The target is an FeS cluster biogenesis domain-containing protein from Alphaproteobacteria. The site on it spans a short helix, neighbouring strands, a glycine-rich loop, a polar loop and the C-terminus.

Target sequence: MDKNIEITSNAQAHIAQVLKIDKARYFRITVLGGGCAGFQYKFDFDNSRNKDDIIIKSEKIEVIIDEISLNLIKGSKIDYVNELIGSSFKITNPQASSSCGCGTSFSI

The first template, a helical minibinder of 76 residues: NRTLRVLREFARYLKRKGMRSYYILFRRIARVHRRYLKQGKRFSKSMLRLIYDFMDALKGLDSEIRRLVREFKRAN

Predicted structure:
Amino acid sequence: MDKNIEITSNAQAHIAQVLKIDKARYFRITVLGGGCAGFQYKFDFDNSRNKDDIIIKSEKIEVIIDEISLNLIKGSKIDYVNELIGSSFKITNPQASSSCGCGTSFSI
Amino acid sequence: NRTLRVLREFARYLKRKGMRSYYILFRRIARVHRRYLKQGKRFSKSMLRLIYDFMDALKGLDSEIRRLVREFKRAN
């Protein structure tokens, strides 16, 4: 049984705040082609679901994701980190064979 | 099935071109599609759009990729 994705408490709190401000219900995760490593993560805040969206409920938020994107990121940990130069999401994907230094793209 | 044939052809071409990540992706997509066919299921329009977008991101590489992207769109 493969794990879904883990979204840390810090990441959930940040996402929940943005969802409230944007008056959106769902945090959408999509993997797109392109980017420096071949694929890239895309995050959206959305009020609607597609027919075949997979819904992942966590303590504070609901995540929607298509099956292909989930397959590419299954087992990942999504954190939200505060660093001296700024705050950003940090994605640790066990399937990735490489990622760019910015952390927003990966290859498998 | 025409869609499955295009997906397999695309994966084989990507393997020959040494595009490992995209080859693995399309091999996985072809397996999912074959499973759907055995179950009497079809990819939804949103799933087909996502698959198309992955293929379309590569269309600038060469004419064979552009041909296969057109074949996929025509089949769906």

Every structure and every effect on binding here is computed rather than measured, with outcomes reflecting how a predictive model judges the interface. Each candidate makes one change to the binder and is compared with the template, the best design so far.

Binder S21, in helix 2, rests against target F39 and hydrogen-bonds to the backbone of target I108. What does S21L do?

Prediction: It scores below the template, with no reliable binding pose. Leucine cannot make the serine's hydrogen bond, which is a likely cause.

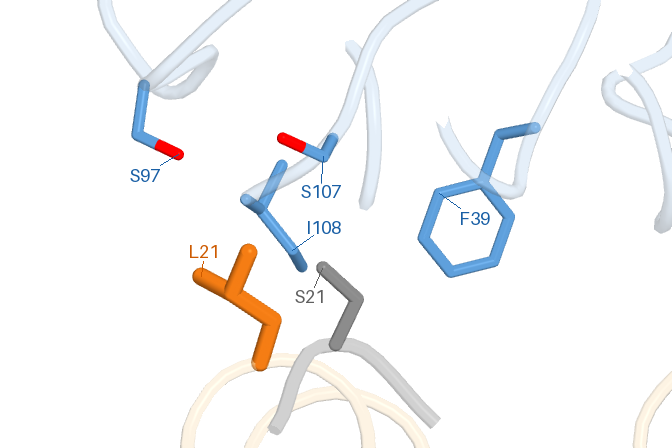
S21L near target F39 and I108, with the old side chain gray, the new one orange and target residues blue. Here and below, any dashes link polar atoms that lie close in one sampled model; the description keeps to bonds found in a majority of the models.

Can the more flexible methionine of S21M fit beside the same two target residues?

Prediction: The calculation disfavors it and cannot place the binder with confidence. Flexibility apparently does not make up for the missing hydroxyl.

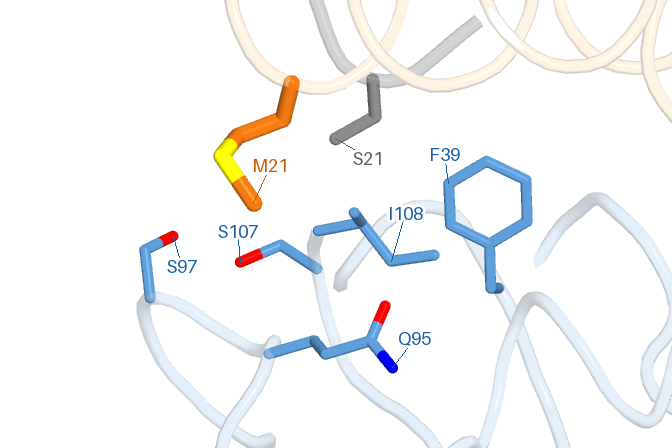
S21M near target F39, Q95 and I108.

Binder Y22 hydrogen-bonds to the target backbone at G34 and G38 and leans on target F39. How does Y22H fare?

Prediction: It underperforms in silico, and its pose is uncertain. Histidine can form hydrogen bonds, but may be too short to reach this loop.

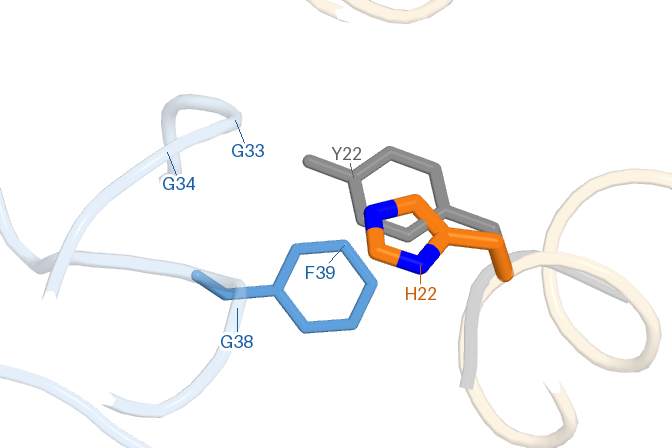
Y22H overlaid on the template's pose, with target G34, G38 and F39.

Back at binder S21, what if the side chain facing the backbone of target I108 stays polar, as in S21D?

Prediction: The modelled interaction gets weaker, and no dependable complex emerges. Charged aspartate cannot donate a hydrogen bond and is probably costly to bury beside target F39.

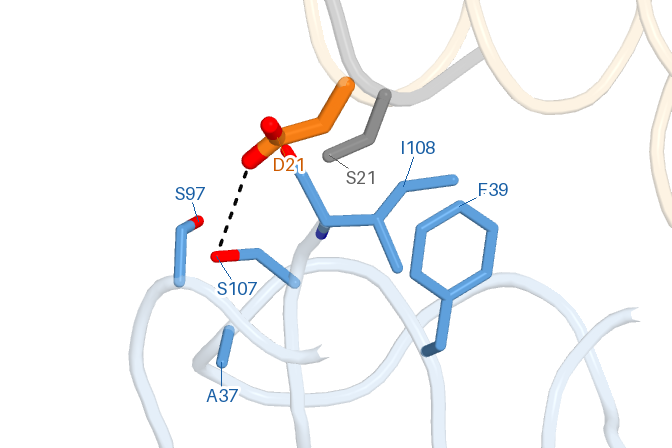
S21D near target A37, F39 and I108.

Y22T keeps a hydroxyl where tyrosine meets target G34, G38 and F39. Is that enough?

Prediction: This candidate scores below the template, without a settled pose. Threonine likely lacks both the reach for the loop and the broad face for packing.

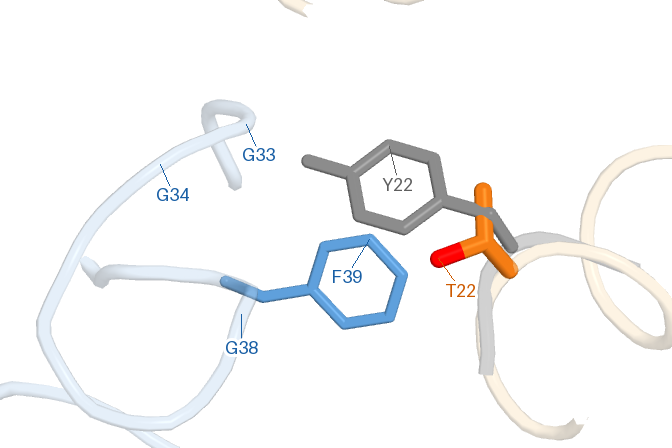
Y22T overlaid on the template's pose, with target G34, G38 and F39.

In helix 3, binder L50 lies against target D66 and I68. What comes of enlarging it with L50F?

Prediction: The change is disfavored by the calculation, which leaves the binder's placement in doubt. A rigid ring may not fit the space leucine occupies.

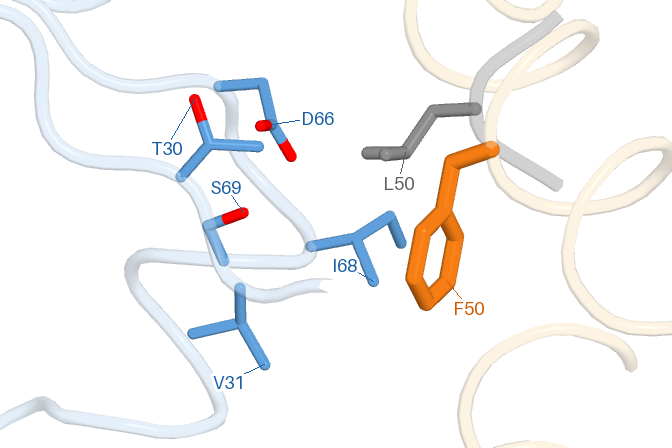
L50F overlaid on the template's pose, with target D66 and I68.

Binder R28 hydrogen-bonds to target N71 and Q95. What happens when R28I puts a hydrocarbon there?

Prediction: The modelled interaction gets stronger, and R28I enters the template. Isoleucine packs against target N71 and L72, suggesting that this helix face suits a compact nonpolar group. Elsewhere, binder L25 loses target L72, and binder Y36 trades its hydrogen bond with target E67 for contact with target D52.

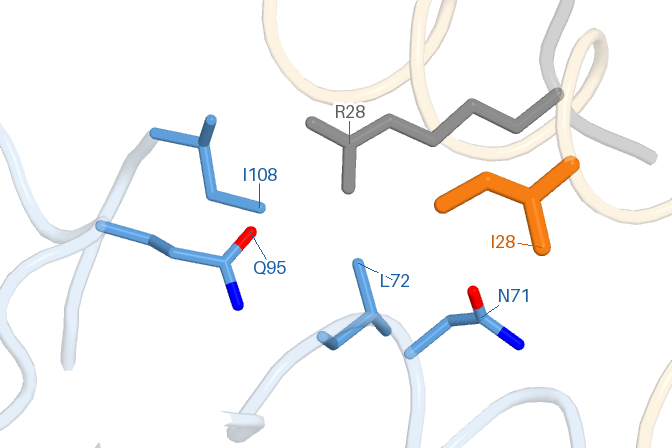
R28I near target N71, L72 and Q95.

S44, in a binder loop, touches target K51 and hydrogen-bonds to target D52 through both backbone and side chain. Does S44K suit that acidic neighbour?

Prediction: Lysine underperforms in silico and yields no trustworthy pose. The serine's close hydrogen bonding probably matters more than a possible salt bridge.

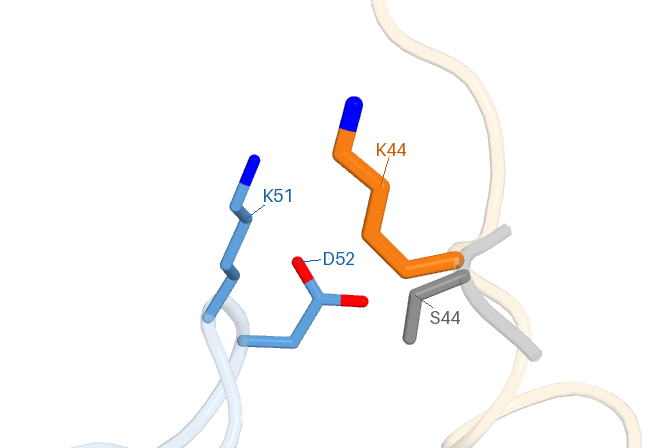
S44K near target K51 and D52.

Binder F54 covers target V31, L32, G33 and F39. What difference does the hydroxyl of F54Y make?

Prediction: It scores far above the template and is carried forward. Tyrosine hydrogen-bonds to the backbone of target V31 and keeps the packing along that strand, while touching target I68 instead of F39. The new bond plausibly anchors a ring that already fits.

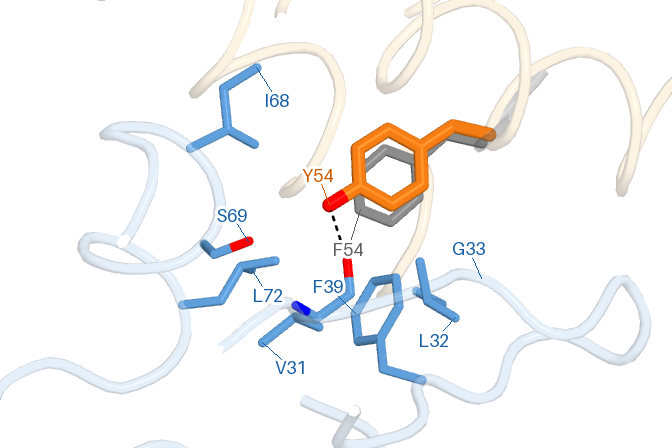
F54Y near target V31, L32, G33, F39 and I68.

Binder I28 now contacts target I68, N71 and L72. Does moving its branch point, with I28L, matter?

Prediction: The two score about level, so isoleucine stays. Leucine reaches the same residues, with some reshuffling of packing elsewhere, so either shape seems acceptable.

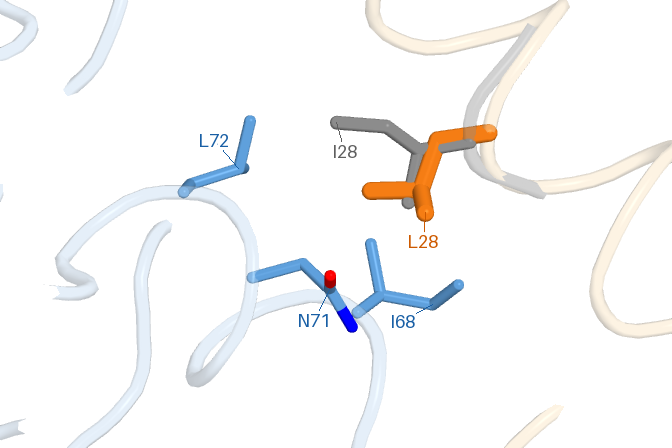
I28L near target I68, N71 and L72.

Binder Y54 bonds to target V31 and also touches target L32, G33 and I68. How does Y54M compare?

Prediction: It is strongly disfavored by the calculation, and no convincing pose is found. Losing ring and hydroxyl together is the likely reason.

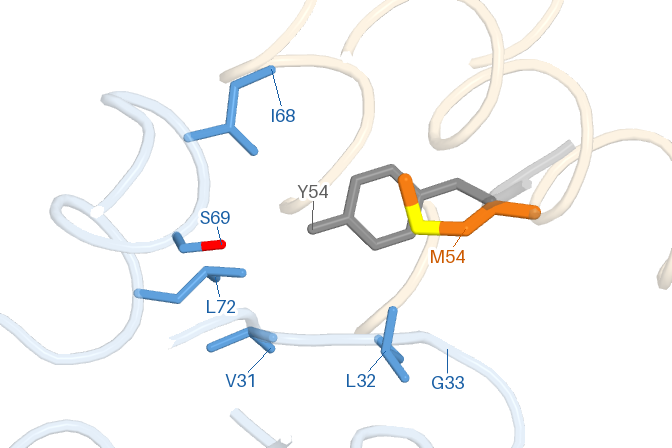
Y54M near target V31, L32, G33 and I68.

Binder A57 only grazes target G33, G34 and G35. What does the longer side chain of A57M bring?

Prediction: The modelled interaction is essentially unchanged, and alanine remains. Methionine settles on target G33, but binder Y22 loses its bond to target G34, and packing on target K51 and D66 slips. These effects may cancel.

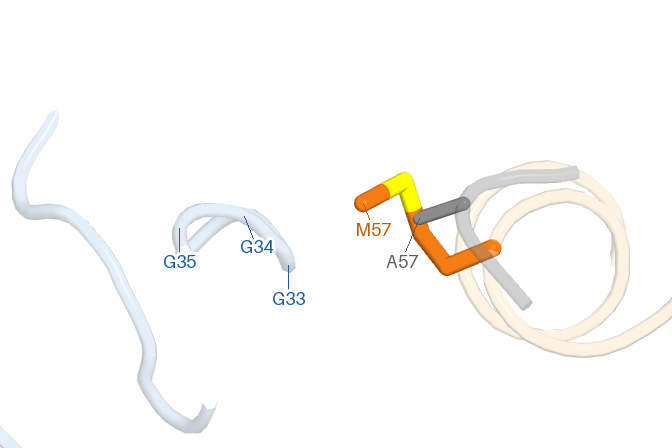
A57M near target G33, G34 and G35.

Can a large ring, through S21W, stand in for the serine's contacts with target F39 and the I108 backbone?

Prediction: This candidate scores far below the template. Tryptophan touches target F39, L72, F106 and I108, yet the hydrogen bond is gone. Taken together, the variants suggest that this position needs a small hydrogen-bond donor more than extra surface.

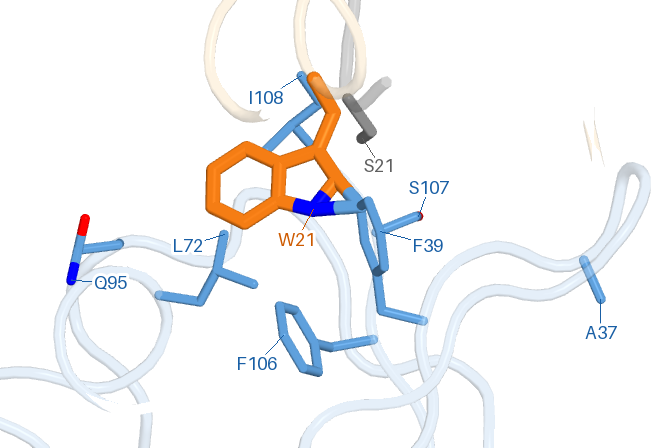
S21W near target F39, L72, F106 and I108.

Binder Y36 rests on target D52. What follows from trimming it with Y36A?

Prediction: The calculation has no clear preference, and the template keeps tyrosine. Alanine makes no consistent target contact, and binder S44 and M47 lose some contacts with target K51 and D52. This ring appears dispensable.

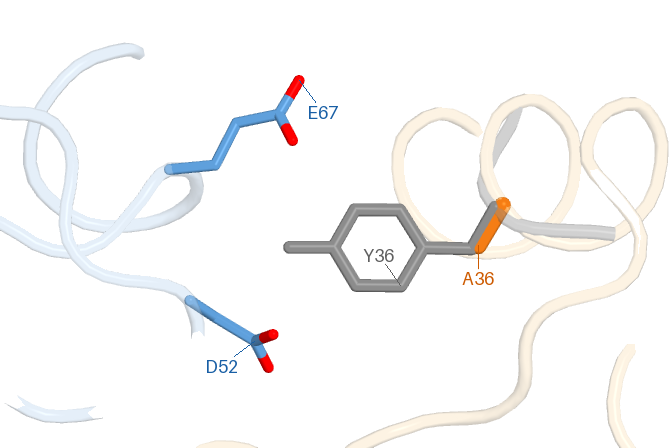
Y36A near target D52 and E67.

Binder V32 sits against target E67. How does that helix receive V32Y?

Prediction: The modelled interaction gets weaker. Tyrosine packs against target E67 and I68 and hydrogen-bonds to target N71, but binder I28 loses target L72, and binder S44 loses part of its hold on the polar loop. The bulky ring may nudge the binder out of position.

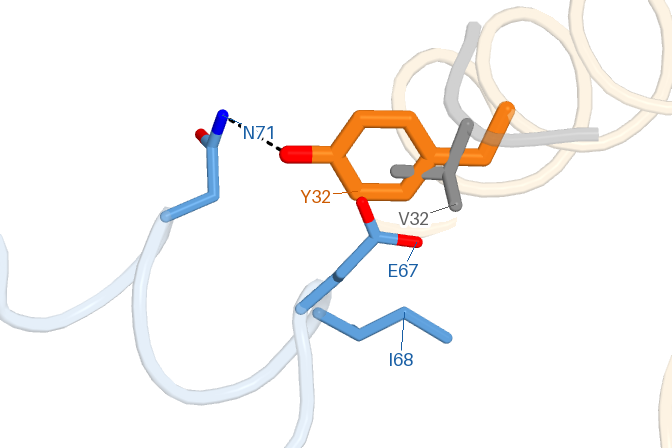
V32Y near target E67, I68 and N71.

And V32I, which adds a single carbon to the valine beside target E67?

Prediction: It outperforms the template in silico and is kept. Isoleucine reaches target I68 as well as E67, although binder M47 loses touch with target D52. The modest extension probably fills space without crowding.

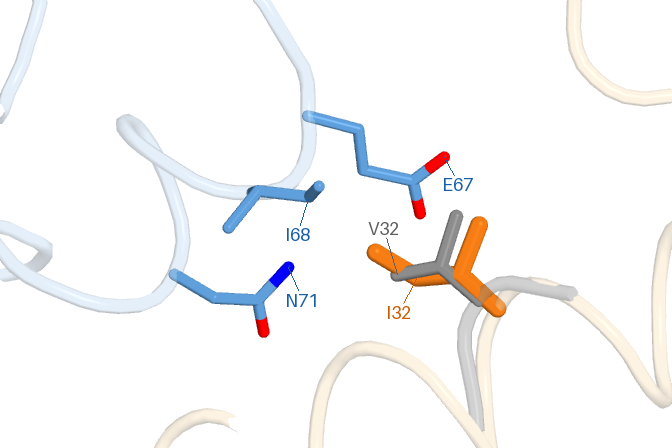
V32I near target E67, I68 and N71.

Can the branched side chain of Y54L serve where tyrosine bonds to target V31 and lies between that strand and target I68?

Prediction: The modelled interaction gets much weaker, and the pose becomes unreliable. As with methionine, hydrophobicity alone seems unable to replace a flat ring tipped with a hydroxyl.

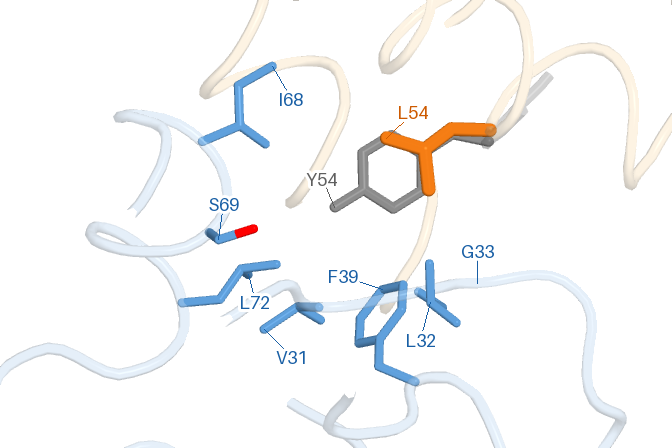
Y54L near target V31, L32, G33 and I68.

The best design of the series, R28I/V32I/F54Y, scores far above the start and has a confidently predicted interface: NRTLRVLREFARYLKRKGMRSYYILFRIIARIHRRYLKQGKRFSKSMLRLIYDYMDALKGLDSEIRRLVREFKRAN

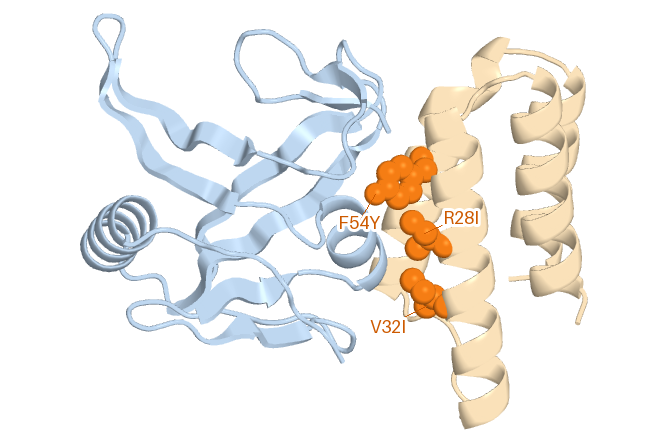
The final complex, target pale blue and binder pale orange, with the side chains of R28I/V32I/F54Y as orange spheres.

What, then, does this target want from a binder? The predictions favor tyrosine at binder position 54, lying along target V31 to G33 and bonding to the V31 backbone. Against the target helix, from E67 to L72, they favor medium-sized aliphatic side chains on the binder: isoleucine or leucine at 28, isoleucine at 32 and leucine at 50. They also favor keeping the binder's hydrogen-bonding S21 at the target's C-terminus, Y22 at its glycine-rich loop and S44 at its D52. Binder positions 36 and 57 look more forgiving, though each is tested with only one change.

The calculations argue against larger residues in place of binder S21 or S44, shorter ones at 22, aromatic rings at 32 or 50, and aliphatic side chains at 54.